Nanobody side chains at the surface of a DUF465 protein

The target is a DUF465 domain-containing protein, with the sequence: MSHTPHELAADFPEYAEKIQALKLSDAHFAKLSEAYHEVNRQVHRAETDVEPTGDAEIEALRRERVRLKDELFAILSK

The starting nanobody, numbered sequentially along its chain: DVQLVESGGGLVQPGGSLRLSCAASGRTFSTSLMGWFRQAPGKAREFVVAILWAGATFDAVSLEGRFTISRDNAKNTVYLQINSLRPEDTAVYYCASYESPFLVRKFRGREDAYWGQGTLVTVSS

Computed backbone of the complex, before any changes:
């Protein structure tokens, strides 16, 4: 499975160093970061038709991605 | 390695409401895709509604929004609020959990979920 390096850092480039530090030092942040990476991967797979996914499931994944991004930003911005 | 215990079932009149609970134990609740299924007498188990780790939900189209799932990650518990109960809602309701929150396409009745023992809801006048 391909992996997109710096995916979180690409969304928050001004926080790239803080992201790296928190991934090593904060277990909660590390779990959120992994979840964000994985939900991005699943949305990408659904949108490129690699694996069949129903409309309701795709929409839920997109909403989940927004929720995770907001949680990560709340940590990074403070 | 997840154990699920449902509660809250019972006998209710049509038009009534019930709230089911599913208490989870084990290490993966906060990262789990959780959901509810039901099985009416003589019928196959069917998907009702699911909730992802951060709270996004999806449901079976035919349920007309009468079934609302929520989760309380601090208590390792999911809830199912059932409103406007109808006799066809009579079933054993099962809580289900997948280890990965990201396998939504597999959740609709896949065998590799963890299942509770079920709680009976009977809707009768």
């Amino acid at each position: 499975m391909s992996h997109t390096p710096h995916e979180l850092a690409a969304d928050f480039p001004e926080y790239a160093e803080k992201i790296q530090a928190l991934k090593l030092s904060d277990a909660h942040f590390a779990k959120l970061s992994e979840a964000y990476h994985e939900v991005n991967r699943q949305v990408h797979r659904a949108e490129t038709d690699v694996e069949p996914t129903g409309d309701a499931e795709i929409e839920a994944l997109r909403r989940e991605r927004v929720r995770l991004k907001d949680e990560l930003f709340a940590i990074l911005s403070k | 390695d997840v154990q699920l215990v449902e509660s809250g079932g019972g006998l209710v009149q049509p038009g009534g409401s019930l709230r089911l609970s599913c208490a989870a134990s084990g290490r993966t609740f906060s990262t789990s895709l959780m959901g509810w299924f039901r099985q009416a007498p003589g019928k196959a188990r069917e998907f009702v509604v699911a909730i992802l780790w951060a709270g996004a939900t999806f449901d079976a189209v035919s349920l007309e929004g009468r079934f609302t799932i929520s989760r309380d990650n601090a208590k390792n518990t999911v809830y199912l609020q059932i409103n406007s109960l109808r006799p066809e809602d009579t079933a054993v309701y099962y809580c289900a959990s997948y280890e990965s929150p990201f396998l939504v396409r597999k959740f609709r009745g896949r065998e590799d979920a963890y299942w509770g023992q079920g709680t009976l809801v009977t809707v009768s006048s």

All structures and changes in binding described here are computed predictions, not measurements.

The first design, Thr31→Val + Ala54→Leu + Arg105→Tyr, brings a large predicted loss, with no reliable binding pose. In the starting binder, Thr31 only grazes target Lys31, Ala54 in CDR2 sits against target Glu64 and Leu68, and Arg105 forms a salt bridge with target Glu51. Leucine may crowd a tight spot, and tyrosine cannot keep the charge pair, but the effects cannot be separated. The start remains the incumbent, the best design so far.

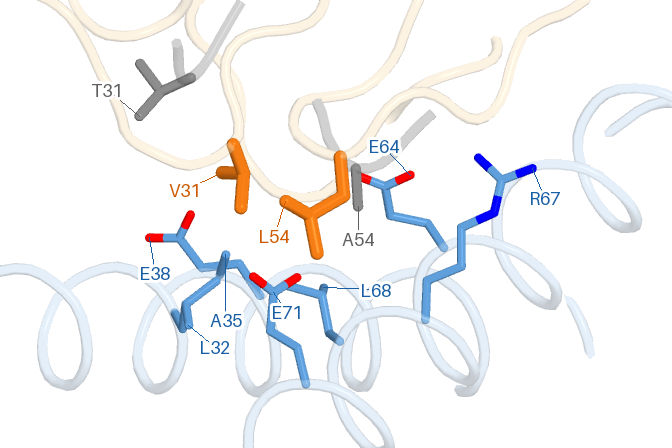
Ala54→Leu and Thr31→Val near target Glu64, Arg67 and Leu68, with old side chains gray, new ones orange and target residues blue. Dashes in these pictures mark polar contacts in a single prediction; the text follows the consensus of the predictions, so the two can differ.

Leu52→Tyr + Ala54→Asp + Ala56→Lys also gives a large predicted loss and no dependable pose. All three original CDR2 residues touch target Glu64, and both alanines hydrogen-bond to it through the backbone. Aspartate would bring like charge near that glutamate, while lysine would lie near target Arg63. Extra bulk and charge may both disturb this close approach.

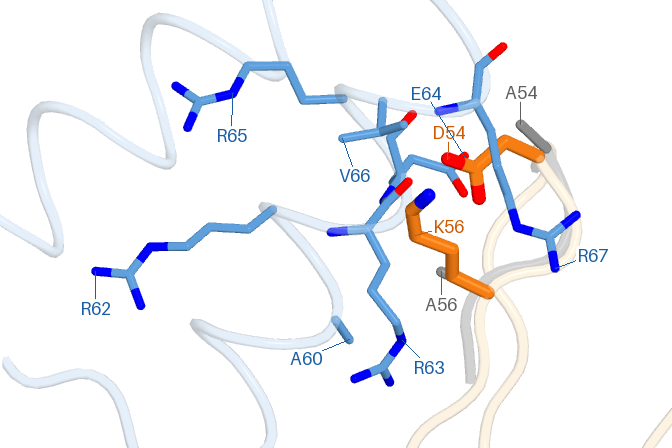
Ala56→Lys and Ala54→Asp, overlaid on the earlier pose, near target Arg63, Glu64 and Arg67.

With Ala54→Gly + Phe102→Trp, the predicted loss is again large and the pose uncertain. Glycine removes the methyl group lying against target Leu68 and makes the loop more flexible. In CDR3, Phe102 rests on target Ala35, Glu38, Val39 and Gln42, a helical surface that may not accommodate a larger ring.

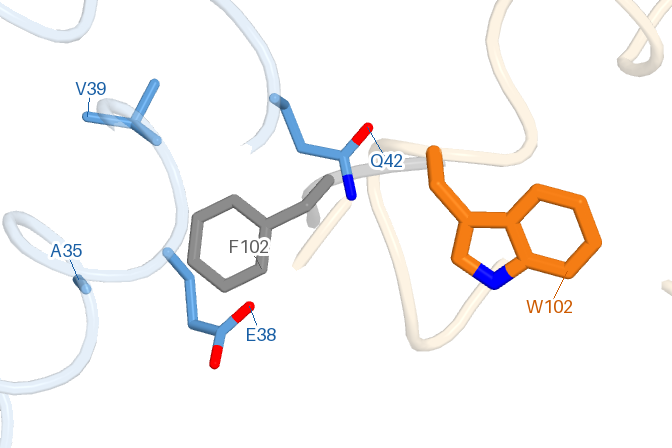
Phe102→Trp, overlaid on the earlier pose, beside target Ala35, Glu38, Val39 and Gln42.

Phe102→Tyr + Val104→Lys produces a large predicted loss, and the binder cannot be placed with confidence. Tyrosine adds a hydroxyl near target Val39, and lysine replaces a valine touching target Glu57 and Leu61. Burying polar groups costs them their water, which may outweigh any attraction between the lysine and that glutamate.

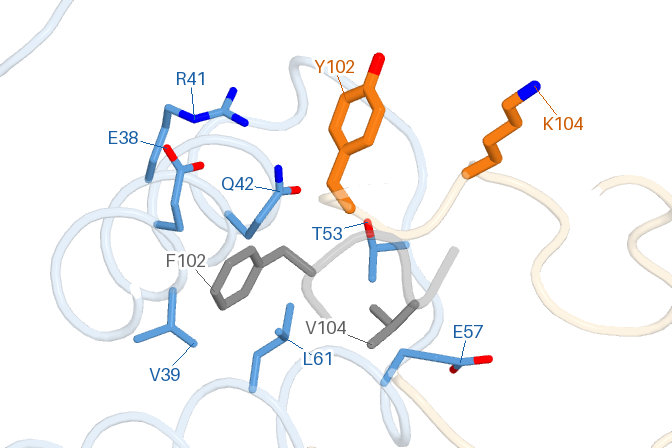
Phe102→Tyr and Val104→Lys, overlaid on the earlier pose, near target Val39, Gln42, Glu57 and Leu61.

Leu52→Phe + Trp53→Leu yields a predicted gain. Where Leu52 packed only against target Glu64, phenylalanine also reaches Ala60 and Leu61 on the same helix. Leu53 keeps the backbone hydrogen bond to target Glu64 but gives up tryptophan's packing on target Lys31, Leu32, Ala35 and Leu68, and some packing elsewhere disappears too. The better-seated ring at 52 may outweigh these costs, though neither swap is tested alone. Both carry forward in the new incumbent.

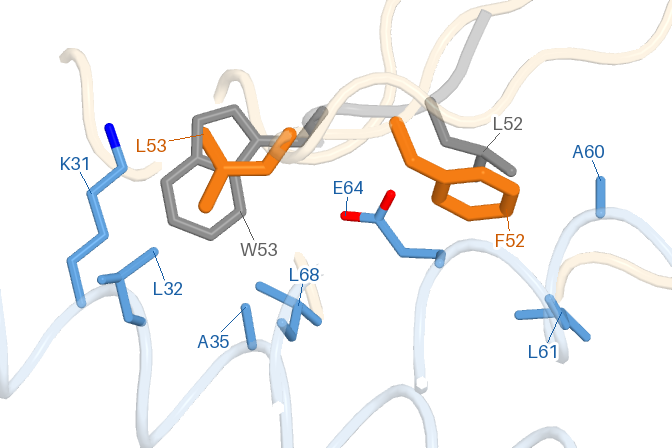
Trp53→Leu and Leu52→Phe among target Leu32, Ala60, Leu61, Glu64 and Leu68.

A large predicted loss follows Ala54→Ser + Phe58→Gln, with no trustworthy pose. In the incumbent, Ala54 nestles against target Arg67 and Leu68, and Phe58 covers target Glu57 and Ala60. Both swaps put polar groups where nonpolar ones were packed, a plausible source of the loss.

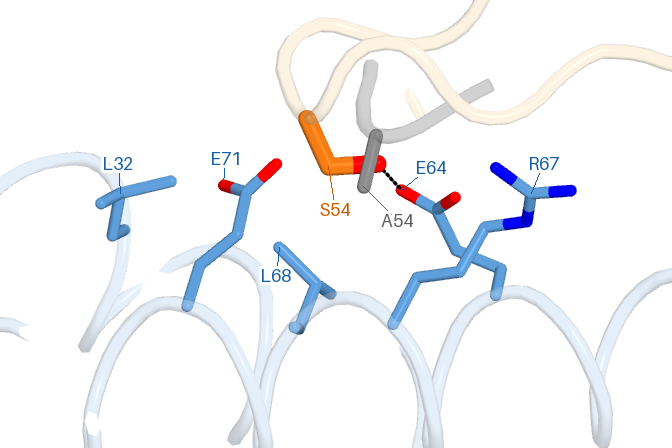
Ala54→Ser near target Glu64, Arg67 and Leu68.

For Leu53→Glu + Gly55→Ser + Thr57→Gln, the result is a large predicted loss without a settled pose. The original residues make backbone hydrogen bonds, 53 and 55 to target Glu64 and 57 to target Arg63. Such bonds depend on loop shape, which replacing glycine can alter, and the new glutamate may also repel target Glu64.

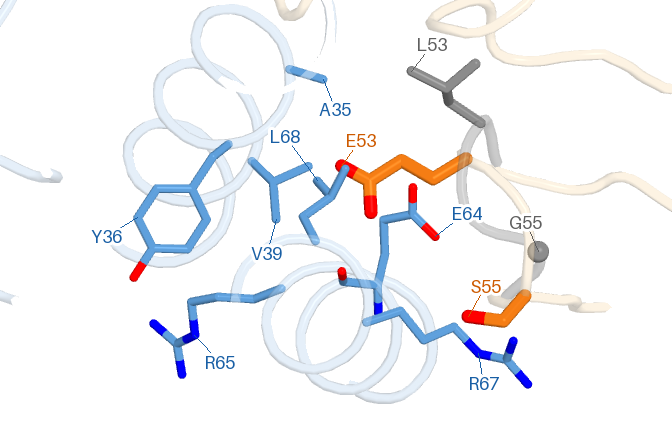
Leu53→Glu and Gly55→Ser, overlaid on the earlier pose, near target Glu64, Arg67 and Leu68.

Phe52→Gln + Phe58→Arg + Arg108→Asn leads to a large predicted loss and no credible pose. The design removes both rings flanking target Ala60, along with the salt bridge from binder Arg108 to target Glu57. Flexible polar chains are probably poor substitutes for flat nonpolar surfaces here.

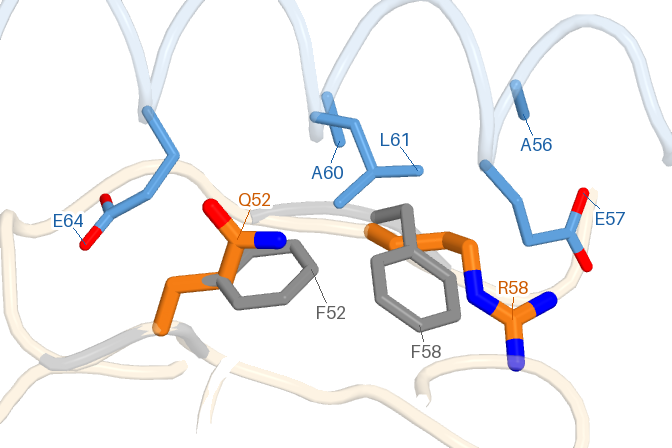
Phe52→Gln and Phe58→Arg, overlaid on the earlier pose, around target Glu57, Ala60 and Leu61.

Leu53→Phe + Gly55→Ala + Thr57→Ser comes out as a predicted loss. All three positions keep their backbone hydrogen bonds to target Glu64 or Arg63, and Phe53 adds packing on target Leu68. The contacts do not explain the decline, and they show that an added contact need not improve a design.

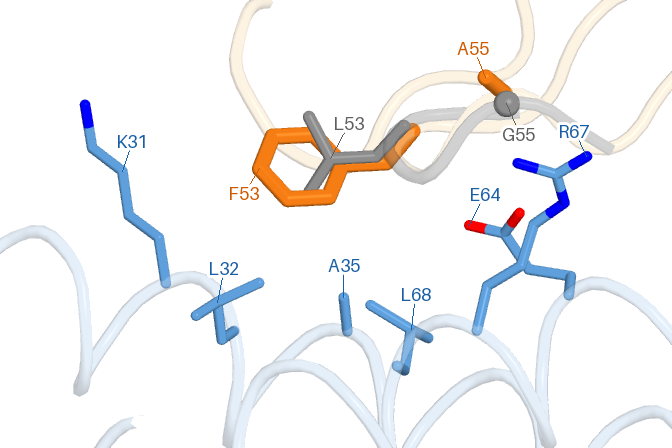
Leu53→Phe and Gly55→Ala near target Leu32, Glu64 and Leu68.

Phe58→His + Val104→Arg incurs a large predicted loss, leaving the pose unresolved. Histidine offers a smaller, more polar ring to target Glu57 and Ala60. Arginine replaces a valine fitted among target Gln42, Glu57 and Leu61. As with lysine earlier, a long charged chain may not suit that space, despite the nearby acid.

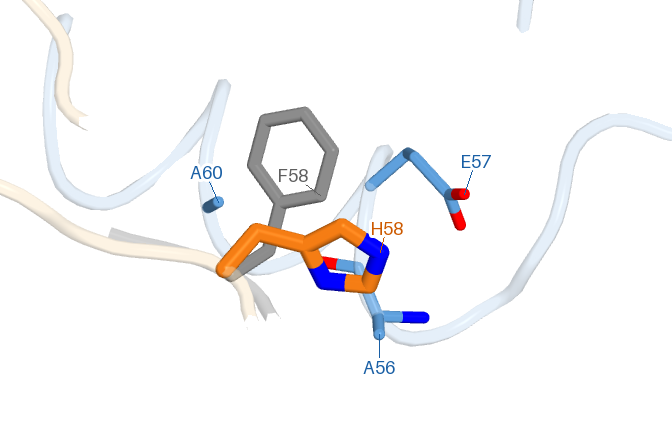
Phe58→His, overlaid on the earlier pose, beside target Ala56, Glu57 and Ala60.

With Phe52→Tyr + Leu53→Tyr comes a large predicted loss. Tyr52 retains phenylalanine's contacts, and Tyr53 keeps its backbone bond while reaching target Arg67, but the pose shifts. New contacts appear, including a salt bridge from binder Glu99 to target Lys31, while binder Ala54 loses its backbone bond to target Arg67 and its packing on that residue and Leu68. Unseating this alanine may cost more than the new contacts return.

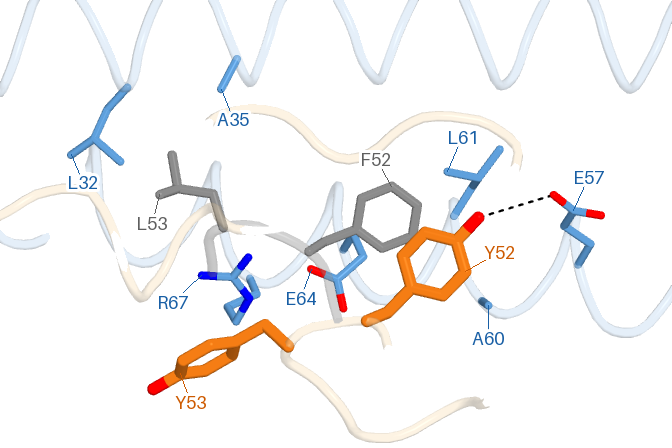
Phe52→Tyr and Leu53→Tyr near target Ala60, Leu61, Glu64 and Arg67.

Phe29→Asp + Phe52→Met + Ser100→Asp registers a large predicted loss, with no convincing pose. Phe29 in CDR1 had leaned on target Lys31, and Ser100 had lightly touched target Glu38 and Gln42. Aspartate at 100 may be repelled by that glutamate, and methionine may cover target Ala60 and Leu61 less well than a ring.

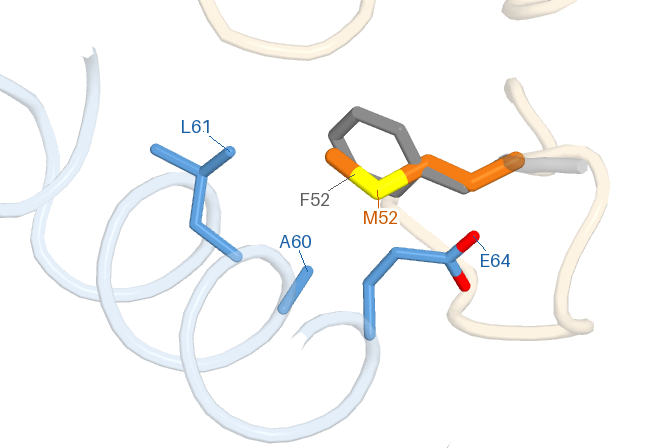
Phe52→Met, overlaid on the earlier pose, against target Ala60, Leu61 and Glu64.

The outcome of Leu53→Phe + Arg105→Lys is a predicted loss. Phe53 again adds packing on target Leu68. Lysine preserves the salt bridge with target Glu51 and packs against it, but lacks arginine's contact with target Thr53. These modest changes offer no clear explanation, although phenylalanine at 53 recurs in a losing design.

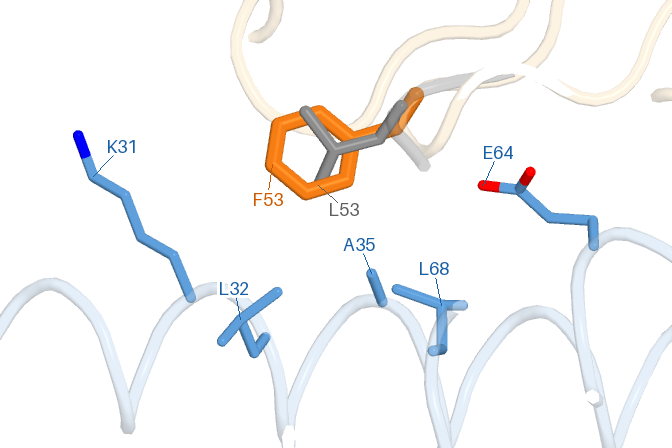
Leu53→Phe near target Leu32, Glu64 and Leu68.

Phe29→Ser + Ser100→Leu + Asp112→Tyr delivers a predicted gain. Leucine packs along target Glu34 and Glu38, where serine made only glancing contact, a reminder that glutamate has a carbon stem to pack against. Ser29 merely brushes target Lys31, and position 112 makes no lasting contact before or after. Elsewhere, binder Thr31 gains a hydrogen bond to target Lys31, and binder Phe102 gains packing and a backbone bond with target Glu38. Leu100 is a plausible contributor but is not isolated. All three swaps join the incumbent.

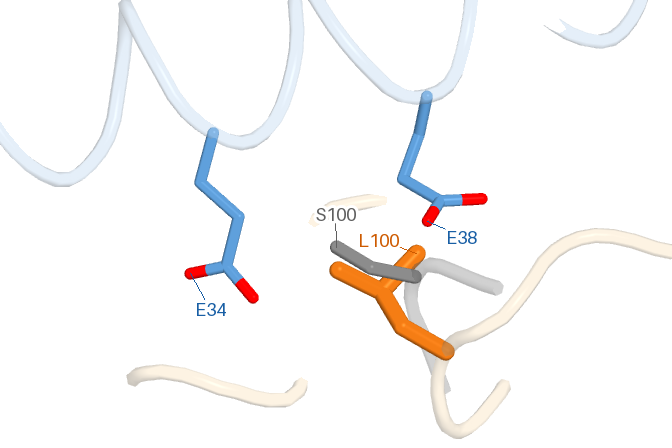
Ser100→Leu beside target Glu34 and Glu38.

Phe52→Leu + Leu53→Ile results in a large predicted loss and an undetermined pose. Returning to leucine presumably forfeits the ring's reach to target Ala60 and Leu61. Leu53 now touches target Lys31 as well as bonding to target Glu64, and isoleucine, branching closer to the backbone, may disturb that arrangement.

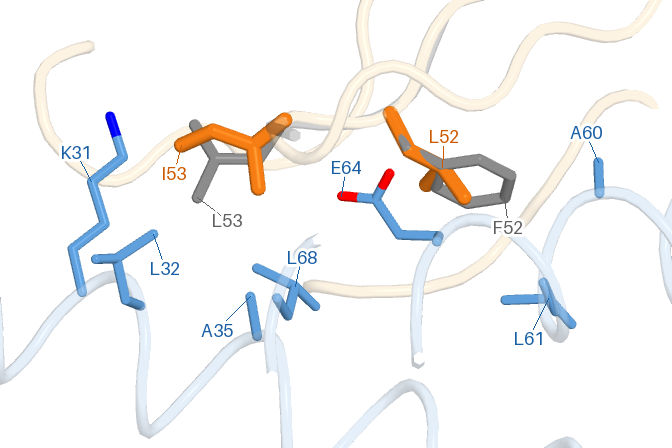
Phe52→Leu and Leu53→Ile, overlaid on the earlier pose, near target Lys31, Ala60, Leu61 and Glu64.

Leu53→Phe + Phe58→Tyr + Arg105→Leu shows a large predicted loss. Phe53 keeps its backbone bond but leaves target Lys31. Tyr58 hydrogen-bonds to target Glu57 and trades packing on target Ala60 for target Ala56. Position 105, only marginally touching target Glu51 beforehand, disengages. Binder Thr28 and Thr31 also lose their hydrogen bonds to target Lys31, and binder Leu100 leaves target Glu34, suggesting that this edge of the interface loosens.

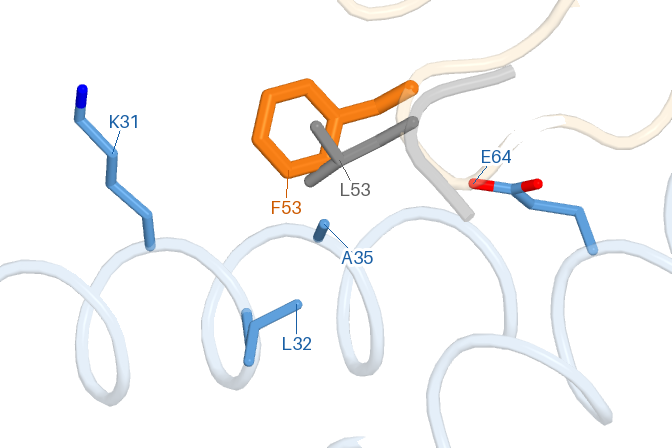
Leu53→Phe near target Lys31, Leu32, Ala35 and Glu64.

The best design overall carries Phe29→Ser + Leu52→Phe + Trp53→Leu + Ser100→Leu + Asp112→Tyr. It has a confidently modelled interface and a large predicted gain over the start.

Its sequence is: DVQLVESGGGLVQPGGSLRLSCAASGRTSSTSLMGWFRQAPGKAREFVVAIFLAGATFDAVSLEGRFTISRDNAKNTVYLQINSLRPEDTAVYYCASYELPFLVRKFRGREYAYWGQGTLVTVSS

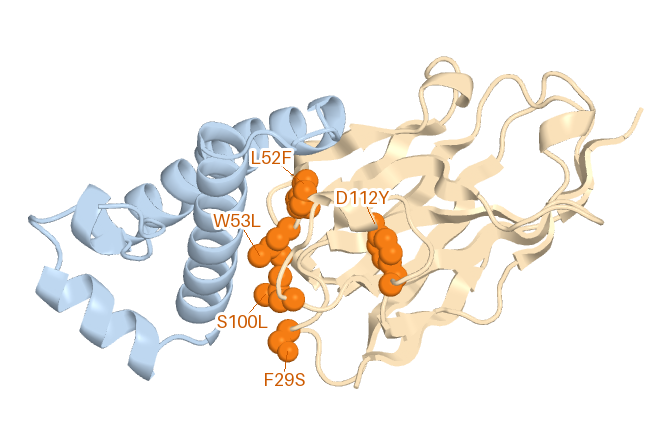
The final complex, with the target pale blue, the binder pale orange and side chains that differ from the start as orange spheres.

For this target, the predictions favor a CDR2 whose backbone, from 53 to 57, hydrogen-bonds to target Arg63, Glu64 and Arg67. That means leucine at 53 and small residues at 54 to 56, with alanine preferred at 54. Phenylalanines at 52 and 58 flank this stretch and together cover target Glu57, Ala60 and Leu61.

In CDR3, they favor nonpolar side chains: Leu100 on target Glu34 and Glu38, Phe102 among target Glu38, Val39, Gln42 and Leu61, and Val104 and Phe107 by target Glu57. Polar support comes from binder Arg108 pairing with target Glu57, and from binder Thr28 and Thr31 bonding to target Lys31.

Designs are predicted to fare worse with polar or charged replacements at the packing positions, with tryptophan at 102, or with phenylalanine or tyrosine in place of Leu53. Because swaps always come in combination, these preferences are inferences, but they suggest that close nonpolar fit matters more here than adding positive charge to match the target's glutamates.